# Side-chain replacements in a minibinder against the PLCβ4 C2 domain

The target was the C2 domain of human 1-phosphatidylinositol 4,5-bisphosphate phosphodiesterase beta-4.

Target sequence: DRTFDPFSETPVDGVIAATCSVQVISGQFLSDKKIGTYVEVDMYGLPTDTIRKEFRTRMVMNNGLNPVYNEESFVFRKVILPDLAVLRIAVYDDNNKLIGQRILPLDGLQAGYRHISLRNEGNKPL

Starting minibinder: MIIFILLSFNFLGDKMKKSKKYVIIIKEELEEFLEMLKKAKKSENGEKVYKNFIEILKKIMNGDADKIKYYLGDGKYKILTLDEFIKEIEKEQ

Modelled complex:
């Protein structure tokens, strides 16, 4: 397997591009209550290349403790200027209220199975 | 509140490949999870979450990854089997 820094590619037209794939596997300790949750995954970059907020998992009902989502991977293609891009992972309840989120700069982000702690909207620990 | 994901990158023109060799665990992030487990040990919820976490790791390590790359900070890491990782984190509790 090859895993490379996405910032080192030589693009065809002189623009560096990468593809980023995110598979949402599970949550842990999202709520003490039996709520429904879903996860939204977004990428923010150049205004013309901004990825739509169209990647959402299915809702997993009645489990705030350890829901398993088992979704297909969400793929963000042609991320231009990845050093300006951020990945957003957000969890909403069954009333569409934000429970927590994490915003991760793509610059320096390690690939692999990752255990991501969530923050509030101010990017502070919950 | 923790989300477990698989994150992969590739360059333009390559096949999309997941990083399948290691499960990446960062000690600082794990400590937050372990603190939540300690607080939940007074209830059944802590045990359920821990077992679920281990079962997810077992499934991954039967298929896609066979070792855990456990980052300790300051550029240091350990390469652990699942059993070694479990011993490591249970010492900390």
């Amino acid at each position: 397997d090859r895993t490379f820094d996405p910032f080192s590619e030589t693009p065809v037209d002189g623009v560096i591009a990468a593809t980023c794939s995110v598979q949402v596997i599970s949550g842990q300790f999202l709520s003490d209550k039996k709520i429904g949750t879903y996860v939204e995954v977004d990428m923010y970059g150049l205004p013309t290349d901004t990825i739509r907020k169209e990647f959402r998992t299915r809702m997993v009902m009645n489990n705030g403790l350890n829901p398993v989502y088992n979704e297909e991977s969400f793929v963000f293609r042609k991320v231009i200027l990845p050093d300006l891009a951020v990945l957003r992972i957000a969890v909403y309840d069954d009333n569409n209220k934000l429970i927590g989120q994490r915003i991760l700069p793509l610059d320096g982000l390690q690939a692999g199975y990752r255990h991501i702690s969530l923050r509030n909207e101010g990017n502070k620990p919950l | 509140m923790i989300i477990f994901i698989l994150l992969s990158f590739n360059f333009l023109g390559d096949k999309m490949k997941k990083s399948k060799k290691y499960v990446i665990i960062i000690k600082e992030e794990l400590e937050e999870f372990l603190e939540m487990l300690k607080k939940a040990k007074k209830s059944e919820n802590g045990e359920k979450v821990y077992k679920n976490f281990i079962e997810i790791l077992k499934k991954i390590m039967n298929g896609d990854a066979d070792k855990i790359k456990y980052y300790l900070g300051d550029g240091k890491y350990k390469i652990l089997t699942l059993d070694e990782f479990i011993k490591e984190i249970e010492k900390e509790q």

Every structure and binding outcome here was computed, with no measurement behind it.

## The helices and the first strand

The first mutant was F33Y+I60L. Binder Phe33 lay against target Gln28, Phe29 and His115, and binder Ile60 against target Tyr113. The mutant was predicted to bind more weakly than the starting design, which remained the incumbent. No reliable pose emerged, so contacts could not show which replacement was responsible.

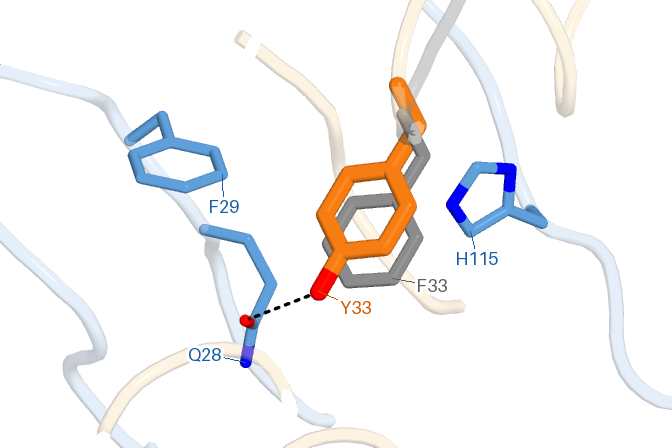
F33Y beside target Gln28, Phe29 and His115, with the old side chain gray, the new one orange and target residues blue. Only one of the repeated predictions is pictured each time, with dashes for its possible hydrogen bonds; the discussion ignores those that don't recur across predictions.

E29D+N52R changed binder Glu29, salt-bridged to target Arg114, and binder Asn52, which touched target Asn66. Modelled against the target, it lost affinity. Its placement was uncertain, but the shorter aspartate may have reached Arg114 poorly, or arginine may have been too bulky beside Asn66.

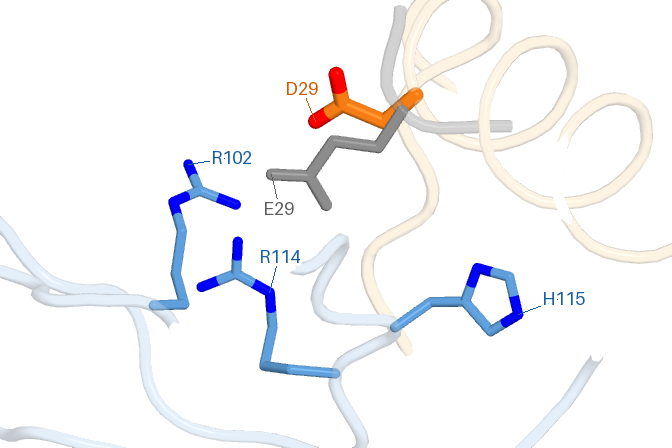
E29D laid onto the earlier pose, near target Arg102, Arg114 and His115.

F11V+M16R altered binder Phe11, which grazed target Ala17, and binder Met16, which had no lasting partner. Swapped into the incumbent, the pair impaired predicted binding. No dependable pose resulted, and the sparse original contacts offered no explanation.

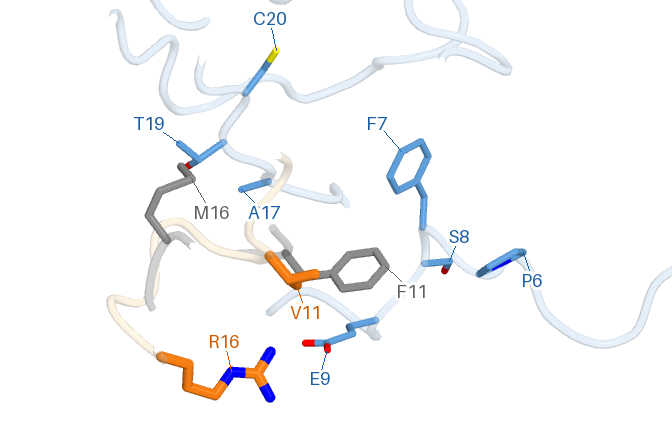
F11V+M16R, shown with target residues including Ala17, Thr19 and Cys20.

In I2R+L37P, binder Ile2 had paired its backbone with target Gln28 and touched target His115, while binder Leu37 had met target Phe29. The prediction was a worse binder, without a settled pose. Proline probably disturbed the first helix, and arginine may have suited the packed strand position poorly.

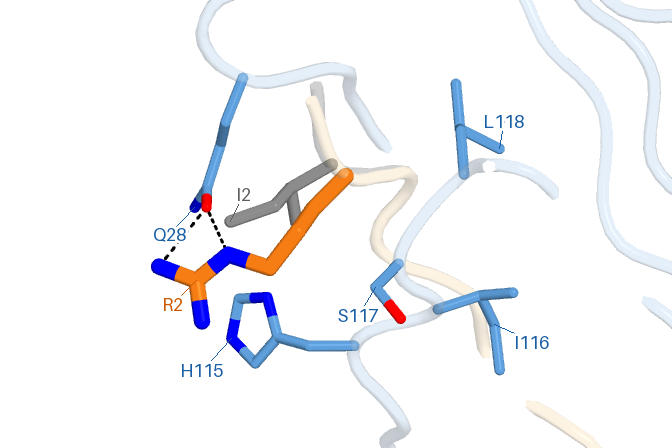
I2R near target Gln28, His115, Ile116 and Ser117.

N10L+F33T replaced binder Asn10, backbone-bonded to target Thr19, and the binder ring beside target Gln28, Phe29 and His115. The pair seemed not to matter for predicted binding, and was not kept. Leu10 only brushed target Thr19 and Cys20, and Thr33 held no contact. Binder Leu6 took over target Ile25 from binder Phe4, a rearrangement that may have offset the losses.

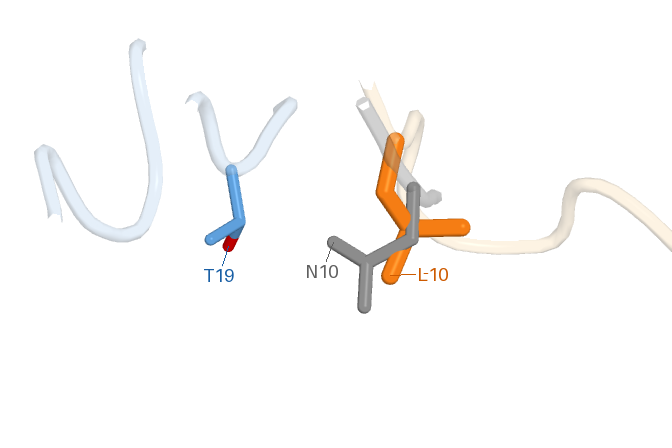
N10L beside target Thr19.

## Around target Tyr113 and Arg114

K18R+E29L changed binder Lys18, a loop residue without a steady partner, and binder Glu29, the partner of target Arg114. This mutant was computed to be a weaker binder than the incumbent. It could not be placed reliably, though losing the acid opposite Arg114 was a plausible cause.

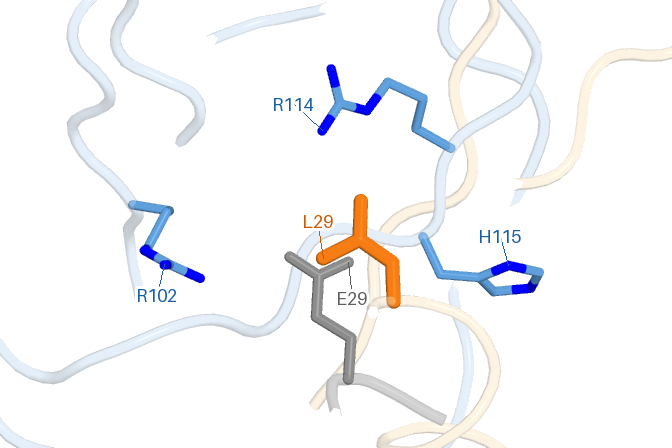
E29L near target Arg102, Arg114 and His115.

V23K+I24K lay in the binder's second strand, where Val23 touched target Tyr113, and Ile24 bonded to that residue's backbone and leaned on target Arg114. The calculation gave a loss in affinity and no trustworthy pose. Two positive charges near Arg114 probably made poor substitutes for hydrophobic packing.

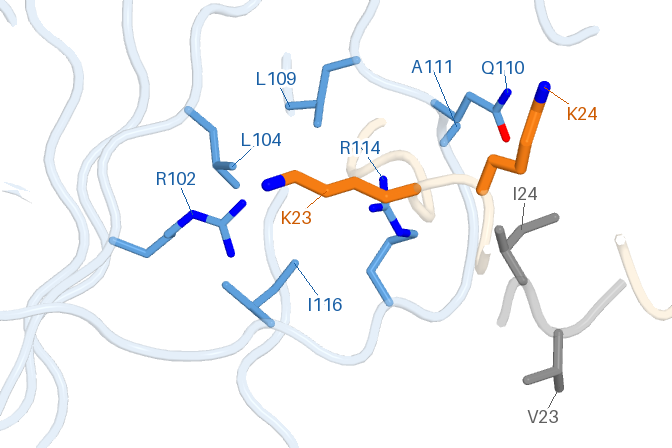
V23K+I24K laid onto the earlier pose, near target Arg102, Gln110 and Arg114.

## The face formed by target Gln28, Asn66 and His115

F33Y+K67Y added a hydroxyl to the binder ring beside target Gln28, Phe29 and His115, and replaced binder Lys67, which made no stable contact. The change boosted predicted binding, and this mutant became the incumbent. Tyr33 hydrogen-bonded to Gln28 while resting against it and His115, and binder Glu29 gained a bond to the backbone of target Ser117. Tyr67 stayed unengaged. The hydroxyl's bond to the glutamine amide was the likeliest benefit, which would implicate I60L in the first mutant, but F33Y was never tested alone.

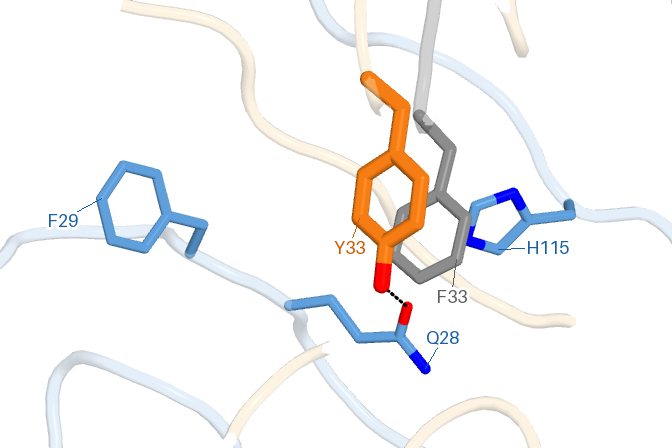
F33Y with target Gln28, Phe29 and His115.

N45Y+N52I replaced two asparagines of the binder's second helix, touching target Leu65 and Asn66 respectively. The result was a far worse predicted binder. Tyr45 still met Leu65, but Ile52 scarcely reached Asn66, and binder Tyr71 gained packing with target Gln110 as binder Ile24 lost it. A branched hydrocarbon may have been a poor neighbour for the Asn66 amide.

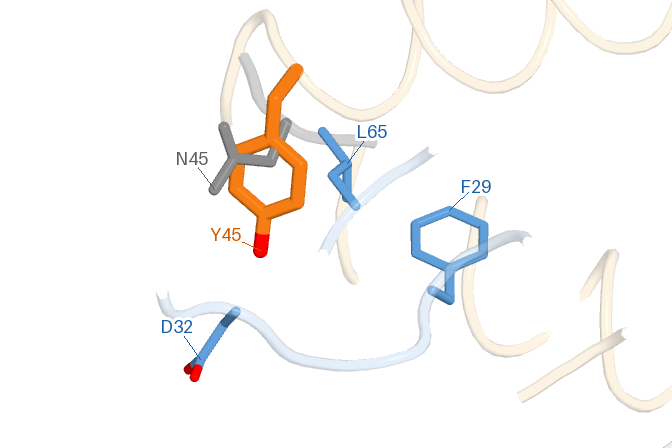
N45Y near target Phe29, Asp32 and Leu65.

I25F+N52S changed binder Ile25, which only skimmed target His115, and binder Asn52, against target Asn66. It seemed to help modelled binding greatly and was carried forward. Phe25 now pressed against His115, and Ser52 hydrogen-bonded to Asn66, although binder Ile24 lost a backbone bond to His115. The ring plausibly filled a gap while the small hydroxyl suited the amide; their shares could not be separated.

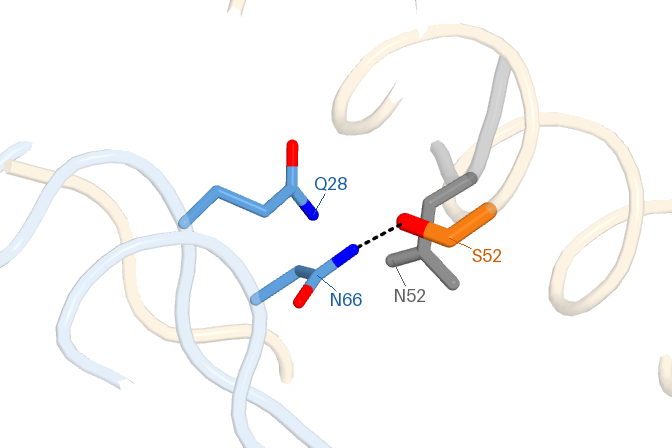
N52S beside target Gln28 and Asn66.

## The binder's strands and neighbouring helices

Before I24K+D64E, binder Ile24 touched target Gln110 and Arg114 and paired backbones with target Tyr113, to which binder Asp64 also hydrogen-bonded. The mutant was predicted to bind far more weakly than the incumbent. The pose shifted, neither new residue held the target, and binder Ile2 lost packing as well. Disrupting the hold around Tyr113 probably let the binder slip.

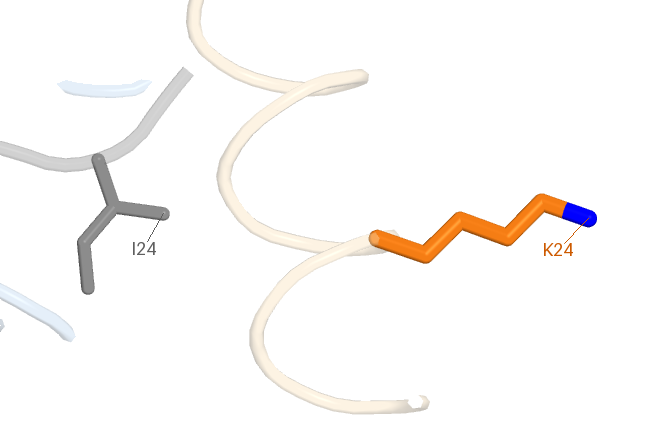
I24K with the old binder laid onto the new pose and no target residue close enough to draw.

F25I+Y33F restored two starting residues. Binder Phe25 had met target His115, while binder Tyr33 had bonded to target Gln28 and touched target Phe29 and His115. Computed affinity fell sharply. Ile25 hardly reached His115, and Phe33 kept only Phe29. Because binder Ser52 and Tyr67 remained, at least one of Phe25 and Tyr33 appeared important in its own right.

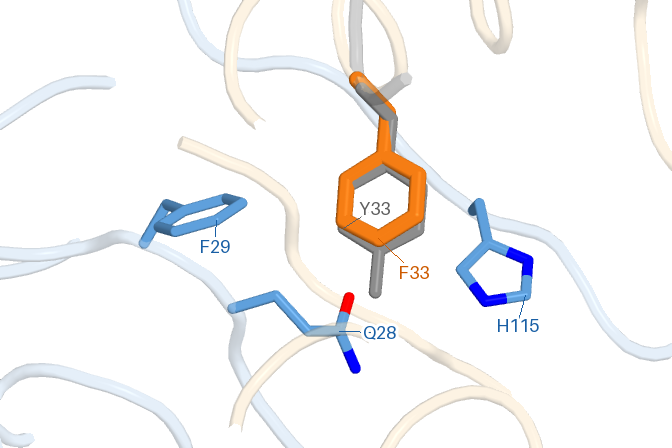
Y33F beside target Gln28, Phe29 and His115.

M36V+I56E altered binder Met36, on target Phe29, and binder Ile56, in faint contact with target Ile25, Ser26 and Val68. Introduced into the incumbent, it impaired predicted binding. Val36 retained Phe29 and Glu56 hydrogen-bonded to Ser26, but that bond may not have repaid placing a charge among hydrophobic neighbours.

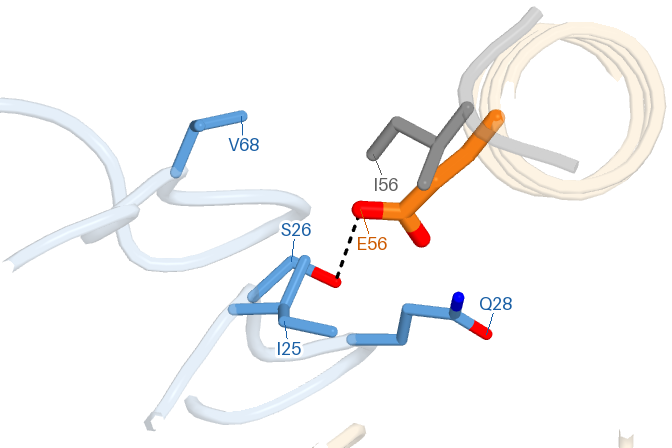
I56E near target Ile25, Ser26, Gln28 and Val68.

K21V+I26T replaced binder Lys21, lying against target Tyr113, and binder Ile26, at the fringe of target Arg114. The prediction was a better binder, which became the incumbent. Val21 kept the Tyr113 contact, while Thr26 had no steady partner. Binder Glu29 traded its links to target Arg102 and Ser117 for a salt bridge with Arg114, and first-strand packing readjusted. Valine may have suited the ring better, or threonine may have made room for the bridge.

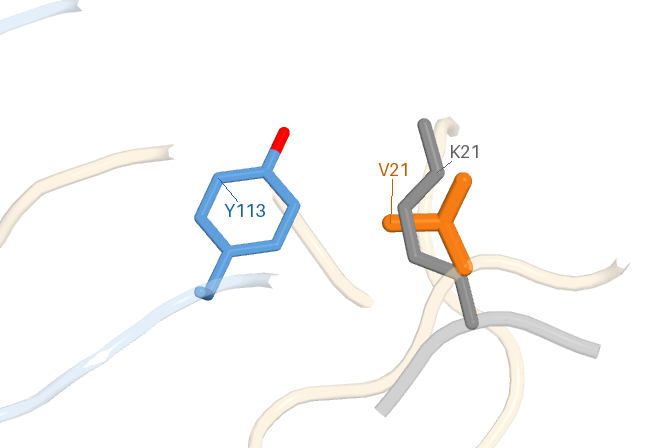
K21V beside target Tyr113.

Y22K+I24K changed two binder residues backbone-bonded to target Tyr113, with Ile24 also touching target Gln110 and Arg114. It seemed to hurt predicted binding badly. Those contacts nevertheless survived, and Lys24 added a hydrogen bond to Gln110, while binder Ile2 and Leu7 lost some packing. The local contacts did not explain the drop; repulsion from Arg114 was one possibility.

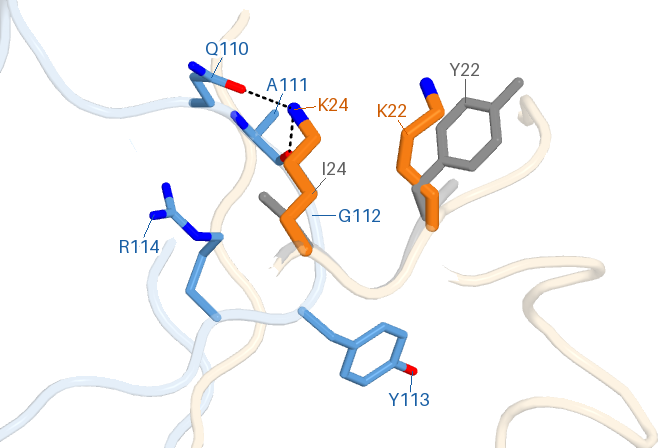
Y22K+I24K near target Gln110, Tyr113 and Arg114.

S8G+Y22V replaced binder Ser8 and Tyr22, whose backbones bonded to target Ser21 and Tyr113 respectively. The mutant was modelled as a weaker binder than the incumbent. Val22 kept its bond, but Gly8 paired with target Gln23 instead, and binder Ile2 lost packing against target Gln28, Ile116 and Ser117. Flexible glycine may have loosened the strand's register.

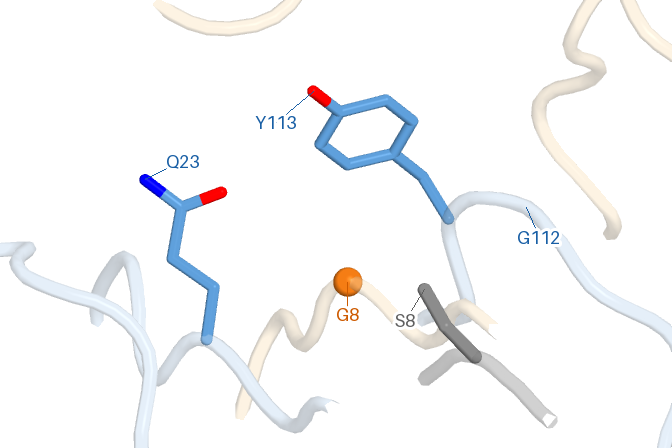
S8G near target Gln23, Gly112 and Tyr113, with the old binder laid onto the new pose.

## The whole interface

The best design carried K21V+I25F+I26T+F33Y+N52S+K67Y. It was predicted to bind far better than the start, with a confidently modelled interface.

Final sequence: MIIFILLSFNFLGDKMKKSKVYVIFTKEELEEYLEMLKKAKKSENGEKVYKSFIEILKKIMNGDADYIKYYLGDGKYKILTLDEFIKEIEKEQ

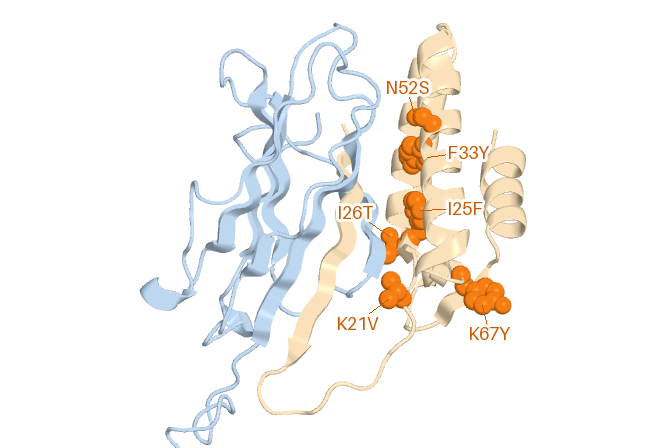
The final complex, with the target pale blue, the binder pale orange and side chains differing from the start as orange spheres.

The predictions favored a binder whose first strand paired with the target's backbone on both sides, with hydrophobic Met1, Ile3, Ile5, Leu7 and Phe9 against largely nonpolar target residues; these five were never varied. Binder Val21, Val23, Ile24, Ile60 and Asp64 gathered around target Tyr113, and binder Met36, Leu37 and Ala40 covered target Phe29.

The preferred binder side chains were an aromatic ring at 25 against target His115, glutamate at 29 opposite target Arg114, tyrosine at 33 bonding to target Gln28, and a small polar residue at 52 beside target Asn66. Since replacements came in pairs, each preference remained an inference.

The predictions most consistently disfavored lysine at binder position 24, which lost with every partner tried. More tentatively, they argued against glycine in the first strand, proline in the first helix, a charge at 56, and a long or hydrophobic side chain at 52.